# A nanobody against aspartate 1-decarboxylase

An isoleucine near the C-terminus of bacterial aspartate 1-decarboxylase offers a nonpolar foothold on a surface rich in charge. It lies on a strand beside a short helix bearing aspartates, with loop arginines nearby. The binder considered here is a 112-residue nanobody that reaches this isoleucine with all three of its CDR loops.

Target sequence: MKRYLRAKLHNATVTGKELFYSGSIQLDPDLMDAVGFEPYEIVLVINLANAHRFETYINPGKRGSREVILQGGTARLGEVGDKLIIMSFVWAEALPDKPKVVFLGEGNRIEQ

Starting nanobody: EVQLVESGGGLVQAGGSLRLSCVASGITISNHLLAWYRQPPGNERDWVATIFRDIITYADSVKGRFTVSRDNAKNTLYLQMNSLEPEDTATYYCWDNNTDIWGQGTLVTVSS

A model of the two together, with the target as the first chain:
Amino acid sequence: MKRYLRAKLHNATVTGKELFYSGSIQLDPDLMDAVGFEPYEIVLVINLANAHRFETYINPGKRGSREVILQGGTARLGEVGDKLIIMSFVWAEALPDKPKVVFLGEGNRIEQ
Amino acid sequence: EVQLVESGGGLVQAGGSLRLSCVASGITISNHLLAWYRQPPGNERDWVATIFRDIITYADSVKGRFTVSRDNAKNTLYLQMNSLEPEDTATYYCWDNNTDIWGQGTLVTVSS
């Protein structure tokens, strides 16, 4: 039994912060769907601007908005404009399917 | 120039079926996140369905009745609408997330 990378959303730009809200990372459901993220899934987040690494859960936001919002305590771990790597993992007995990886460009548009 | 053009709308009785098409020109949409939206008369635009790679997601109000598909050879997105209800009356739009381009829409009217 090993833990494998299941999904990665790369270069996600922080678009907002909500310090006085229950802690999470809020994502546009279109971005979630692109990598197969689910509501309340635990993810590891790496902030490329400051090298912080933290775990949080996913909270669905407004579909089509392209928003990535640091909520609650995670709002102290980044600033608007910071680039993030957001990853989820799976436990498996054998090598699972290749991880779902999506790269984002300007305005959190999907690139590949 | 890049264009999305919807077609296939019309008047149909409740319980009937329609198939909408969205033909893209000036871009290849095979790797894009594409969506159907609809705008009922006098109301806001509502999300209907999204397709990206092998992932298709539907709004609860259309699950089991609507089916999205894509024909990469024809550069075309489809929306098969079955068991239509008067509440499905709206202008239907296709949207390409990667380019942020909308089609001009096609009107669907469902009479009871």

Residues are numbered sequentially along each chain, without an antibody numbering scheme. Nothing here is measured in a laboratory: the structures are predicted, and every effect is judged by computation. Each mutant carries one substitution and is compared with the incumbent, the best design up to that point.

## CDR2 at the acidic helix

The first mutant is T50K. The binder's T50, in CDR2, forms a hydrogen bond with D30 on the target's helix. Once T50K is introduced, the predicted interaction weakens greatly, and the starting design remains the incumbent. The mutant has no reliable docked structure. Lysine might seem a natural partner for an aspartate, but it is much longer than threonine and may not fit where a short hydrogen bond was made.

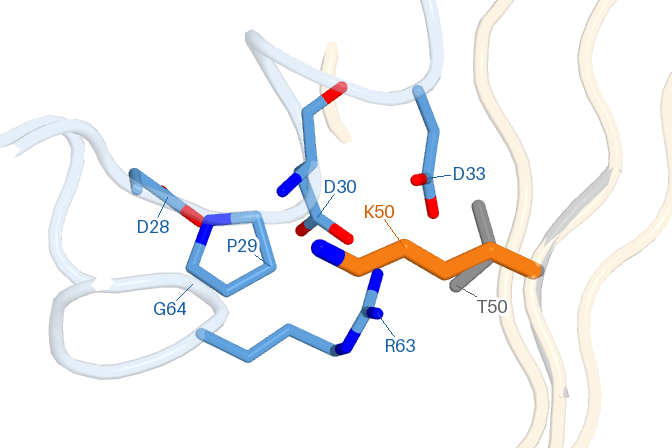
T50K laid onto the earlier pose near target D30, D33 and R63, with the old side chain in gray, the new one in orange and target residues in blue. These views use one predicted model apiece and draw its polar contacts as dashes; the text follows the consensus of the predictions, so the two can differ.

T50R replaces the same hydroxyl, the partner of target D30, with a guanidinium group. Under T50R, the interface is predicted to become far weaker. Again no dependable complex emerges. Both basic residues may be too long, and their charge may sit poorly near the target's R63.

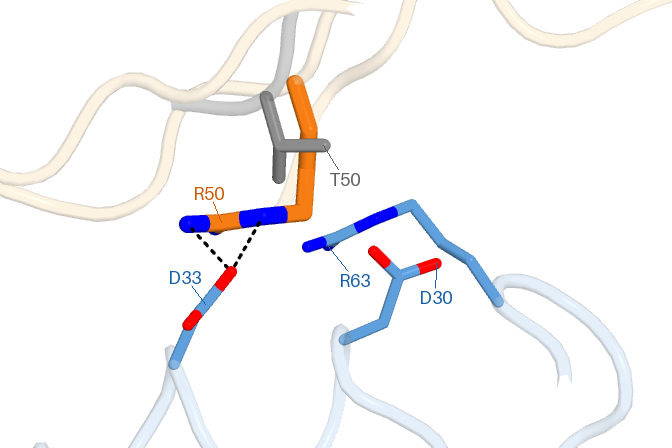
T50R with target D30, D33 and R63.

## CDR1 and the nonpolar patch

H32D puts an acid in place of a CDR1 histidine that has no consistent contact with the target. In the prediction, the H32D mutant performs on par with the incumbent, and the substitution is not kept. The aspartate makes no lasting contact either, which probably explains why the change matters so little.

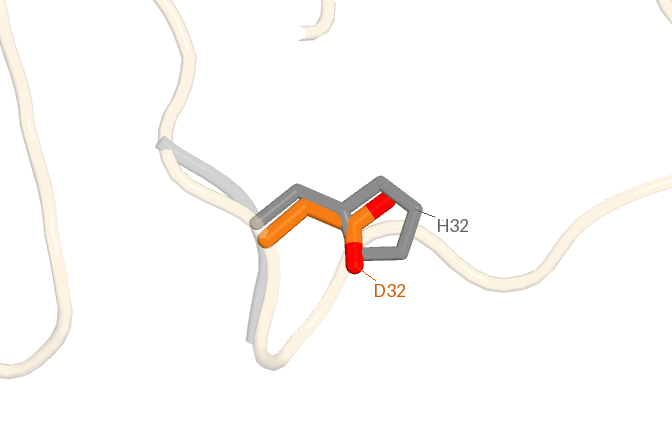
H32D, with no target residue close enough to be drawn.

L33E alters the neighboring binder residue, a leucine that rests against target D30 and I110. The L33E mutant is expected to bind much less avidly than the incumbent. It cannot be placed on the target with confidence. A carboxylate here would plausibly be repelled by D30 while offering little to the hydrocarbon of I110.

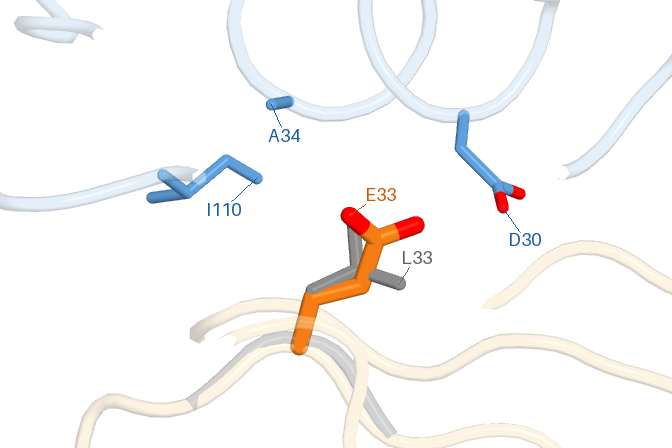
L33E laid onto the earlier pose beside target D30, A34 and I110.

L33K brings the opposite charge to the leucine's place against D30 and I110. Predicted binding, given L33K, drops steeply. No trustworthy arrangement of the two chains is found. Since either charge is harmful, the leucine's nonpolar packing appears to be worth more than a possible ion pair with D30.

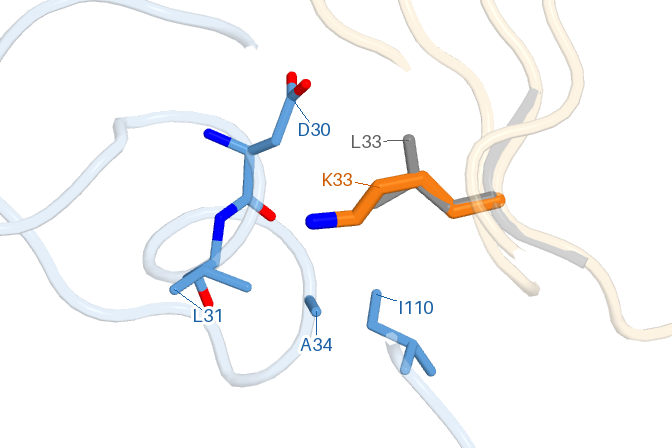
L33K laid onto the earlier pose beside target D30, L31, A34 and I110.

L33V keeps the side chain facing D30 and I110 aliphatic but shortens it. Once L33V is introduced, the modelled interaction weakens sharply, so L33 stays. The binding geometry is again uncertain. Valine branches close to the backbone and has less reach, which suggests that this position needs leucine's shape as well as its hydrophobicity.

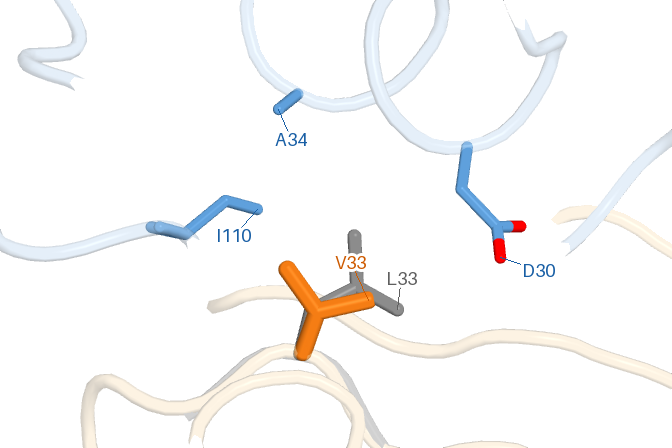
L33V laid onto the earlier pose beside target D30, A34 and I110.

## CDR3 and the arginine-bearing loop

N97R changes a CDR3 asparagine whose backbone hydrogen-bonds to target R66. Under N97R, the computed interface becomes much weaker, and the substitution is dropped. The prediction settles on no convincing complex. Although target D28 and D30 are nearby, an arginine would also bring positive charge close to R66, and may be difficult to accommodate there.

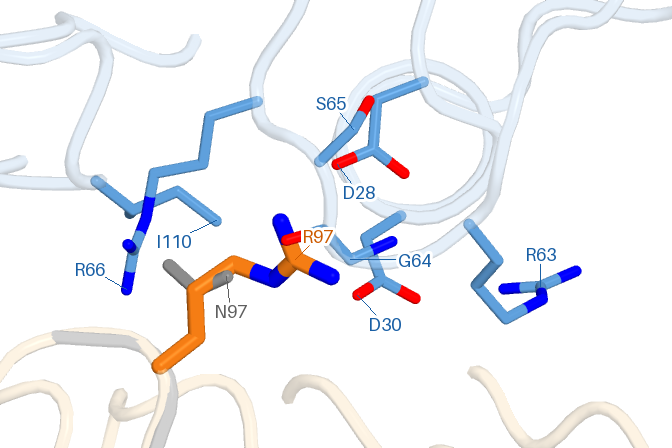
N97R laid onto the earlier pose among target D28, D30, R63, R66 and I110.

## The end of the helix

I55N replaces a CDR2 isoleucine that leans on target D33. The I55N mutant is predicted to perform better than the incumbent, and takes its place. The new asparagine forms a hydrogen bond with the backbone of D33, and elsewhere the binder's N97 gains one with the backbone of target I110. Carbonyl groups at the end of a helix often lack partners within it, so an amide probably suits this spot better than a hydrocarbon does.

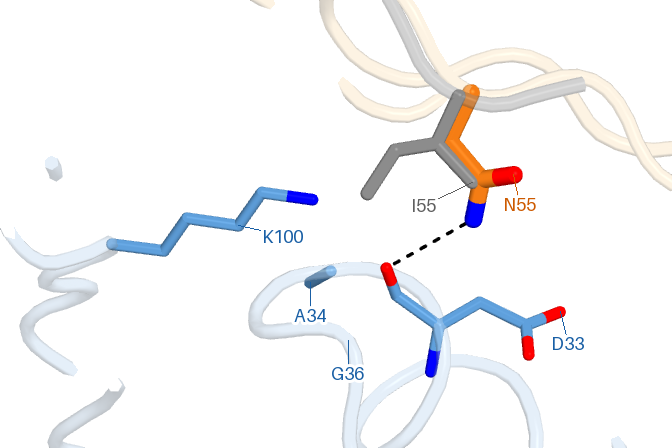
I55N with target D33, A34, G36 and K100.

## The C-terminal strand

N98D, made on the I55N design, changes a CDR3 asparagine that lies against target I110 and hydrogen-bonds to its backbone. The N98D mutant is expected to bind less avidly than the incumbent. The aspartate forms a backbone hydrogen bond with target R109 but loses the asparagine's contacts with I110. The bond from binder N97 to the I110 backbone also disappears, as does packing of binder W95 on target R66. Aspartate has nearly the shape of asparagine but cannot donate a side-chain hydrogen bond, a likely cause of the loss.

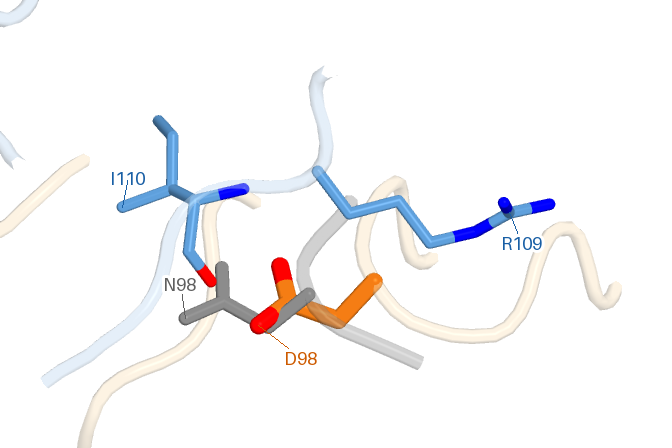
N98D with target R109 and I110.

N98F puts an aromatic ring in place of the same amide at I110. Computed binding, given N98F, drops a long way, and N98 is retained. The phenylalanine forms a backbone hydrogen bond with R109 and lies against target E111, while the contacts with I110 and the packing of W95 on R66 are lost. Both substitutions at 98 give up the bond to the I110 backbone, and the ring's bulk may add a further cost.

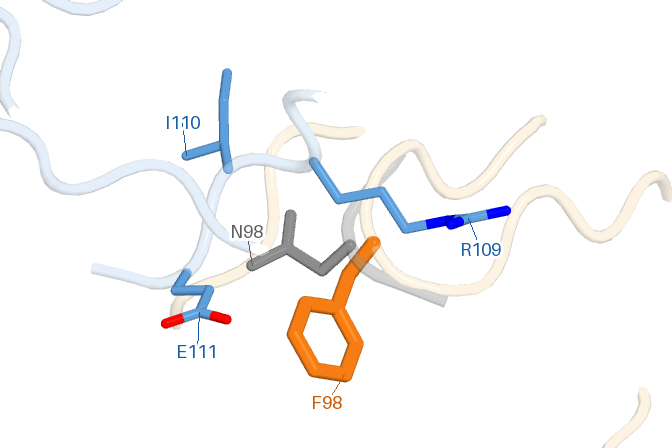
N98F with target R109, I110 and E111.

## Between the helix and the loop

T57D places an acid at a CDR2 position where threonine hydrogen-bonds to target D33. Once T57D is introduced, the predicted interaction strengthens, and the design carrying I55N and T57D becomes the incumbent. The new aspartate still touches D33, despite their like charges, and forms a salt bridge with target R63. In addition, binder T50 gains a hydrogen bond to R63, and binder N55 gains one to target K100. These interactions apparently outweigh the repulsion, a reminder to judge a charge against all its neighbors.

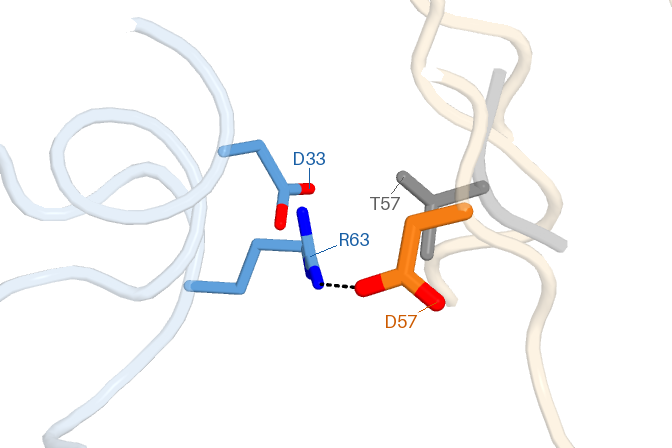
T57D with target D33 and R63.

N97D changes the CDR3 asparagine that now has a backbone hydrogen bond to target R66 and a bond to the I110 backbone. Under N97D, the interface is expected to become far weaker, and the incumbent stands. No credible binding mode is obtained. The carboxylate would lie near target D30 and could not donate a hydrogen bond. Together with N97R, this suggests that the site accepts neither charge readily.

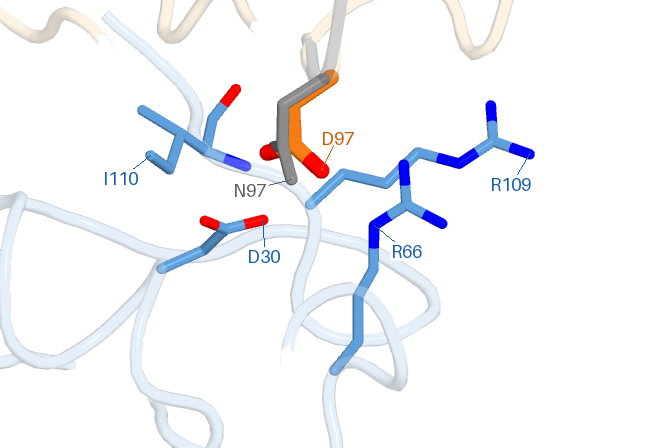
N97D laid onto the earlier pose among target D30, R66, R109 and I110.

T50N exchanges one small polar residue for another at the position now hydrogen-bonded to target D30 and R63. Against the target, the T50N mutant is predicted to perform on par with the incumbent, so T50 is kept. The asparagine holds D30 and bonds to D33 in place of R63, while binder D57 loses its salt bridge. The gain and losses seem to cancel. Unlike lysine and arginine, a compact neutral residue appears to fit.

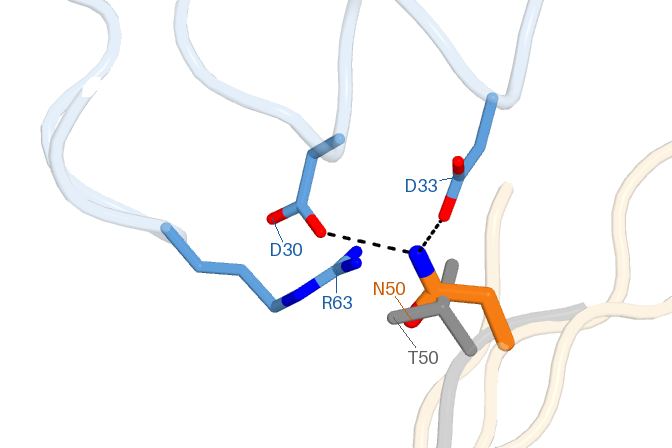
T50N with target D30, D33 and R63.

## Where helix and strands meet

F52G removes the CDR2 ring that covers target A34, V102 and I110. The F52G mutant is expected to bind far less avidly than the incumbent and is discarded. Its position on the target cannot be established. Glycine would leave this nonpolar patch uncovered and may also loosen the loop.

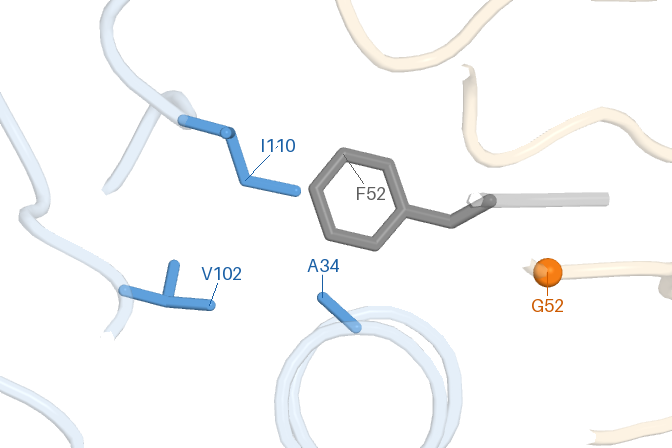
F52G with target A34, V102 and I110.

N97Y replaces the asparagine bonded to R66 and the I110 backbone with a large aromatic residue. Predicted binding, given N97Y, rises markedly, and N97Y joins I55N and T57D in the incumbent.

The tyrosine packs against target D30, L31, R66, R109 and I110, keeps the backbone bond to R66, and hydrogen-bonds to the backbone of N108. Elsewhere, binder N55 packs on target K100, W95 packs on G64, and N98 adds a backbone bond to R109, although the salt bridge from binder D100 to R66 is lost. The ring probably fills a hollow that asparagine left partly empty, with a hydroxyl available for the polar rim and no added charge.

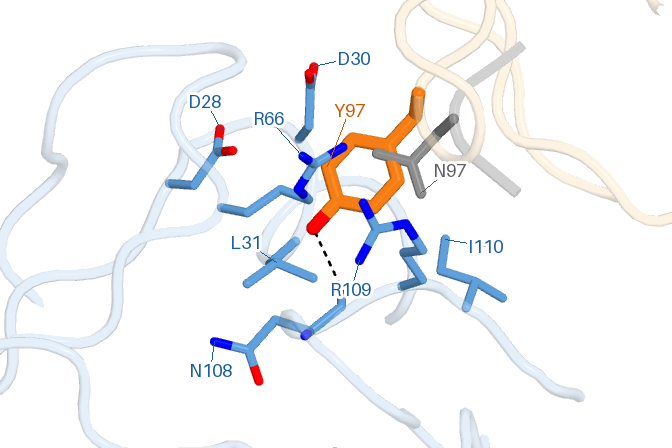
N97Y among target D30, L31, R66, N108, R109 and I110.

## The rim of the site

N55R changes the binder asparagine that now hydrogen-bonds to the backbones of target D33 and A34, and both bonds to and packs on K100. Once N55R is introduced, the modelled interaction weakens, so N55 stays. Arginine keeps the bond to the D33 backbone and touches G36, but gives up A34 and K100. Binder T50 also loses its bonds to D30 and R63, and D57 its salt bridge. A long cation is probably a poor neighbor for K100 and may shift CDR2.

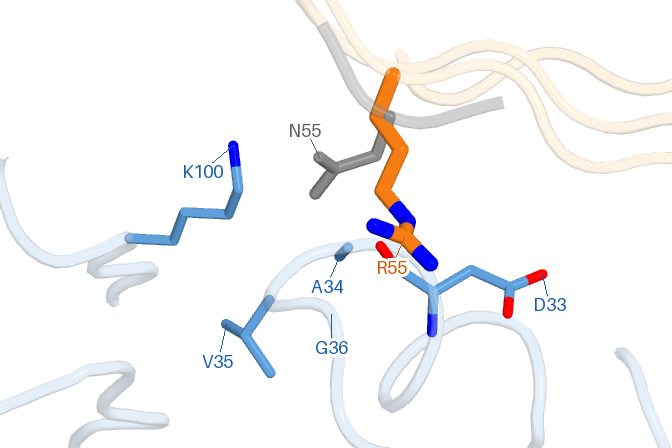
N55R with target D33, A34, G36 and K100.

## Contacts around the helical aspartate

Y97R replaces the binder tyrosine lying among target D30, L31, R66, R109 and I110 and bonded to the N108 backbone. Under Y97R, the predicted interface becomes much weaker, and the tyrosine is retained. As with the earlier arginine here, no well-defined complex results. Size alone is apparently insufficient: arginine lacks the aromatic ring and carries a positive charge toward the target's own arginines.

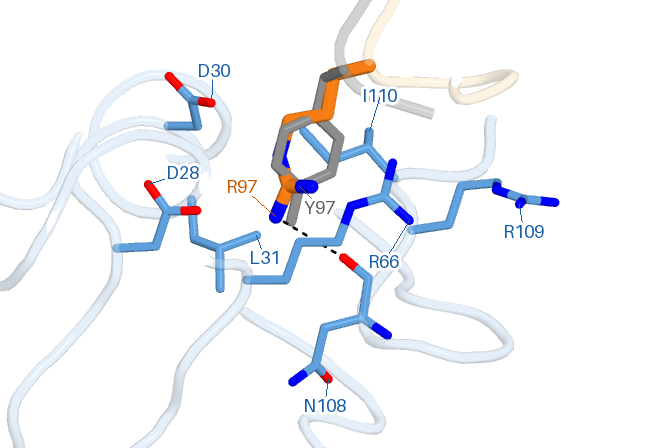
Y97R among target D30, L31, R66, N108, R109 and I110.

T50D puts a carboxylate in place of the binder hydroxyl that links target D30 and R63. In the prediction, the T50D mutant performs far worse than the incumbent and is not kept. It too lacks a reliable docked structure. Repulsion from target D30 and D33 is a plausible cause, especially since asparagine, of similar size but neutral, is tolerated.

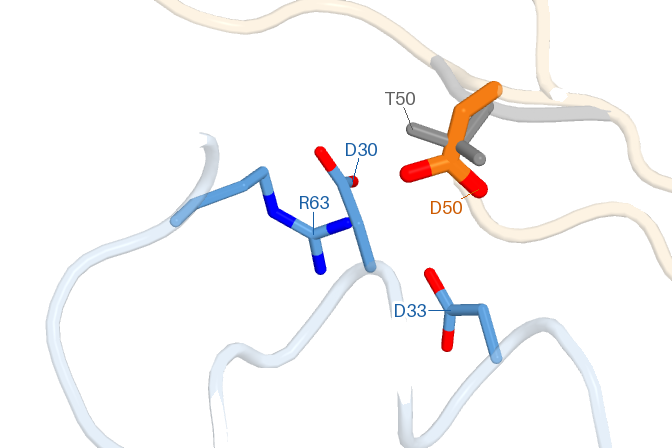
T50D laid onto the earlier pose beside target D30, D33 and R63.

## The complete interface

The best design carries I55N, T57D and N97Y. It is predicted to bind far better than the starting nanobody, and its interface is modelled with confidence.

Final nanobody: EVQLVESGGGLVQAGGSLRLSCVASGITISNHLLAWYRQPPGNERDWVATIFRDNIDYADSVKGRFTVSRDNAKNTLYLQMNSLEPEDTATYYCWDYNTDIWGQGTLVTVSS

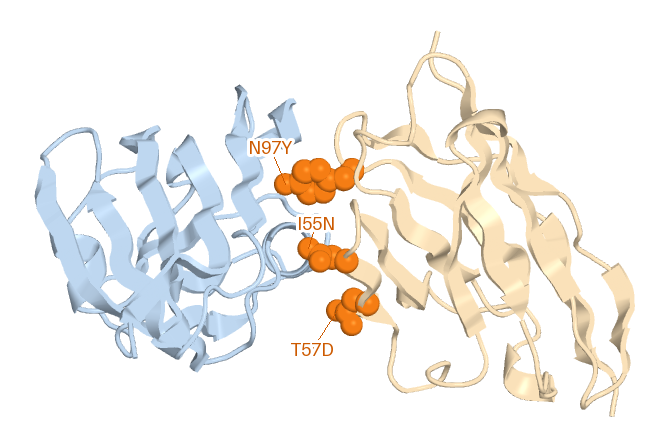
The final complex, with the target in pale blue, the binder in pale orange and the side chains that differ from the start as orange spheres.

The predictions favor a binder that covers the target's I110 and its neighbors with well-fitted, uncharged side chains. Binder L33 and F52 supply this packing, and tyrosine at 97, the largest gain, extends it to target L31 and the arginines R66 and R109. Shortening 33, removing the ring at 52, and placing charge at 33 or 97 are all strongly disfavored.

Around this core, the predictions favor compact polar residues: threonine or asparagine at 50 for target D30, asparagine at 55 for the end of the helix and K100, and asparagine at 98 for the I110 backbone. Aspartate at 57 adds a useful charge, paired with target R63. Either charge at 50, arginine at 55, and aspartate or phenylalanine at 98 are best avoided. Although the target's surface is rich in charge, its acids and bases lie close together, and the predictions mostly favor close packing and neutral hydrogen bonds.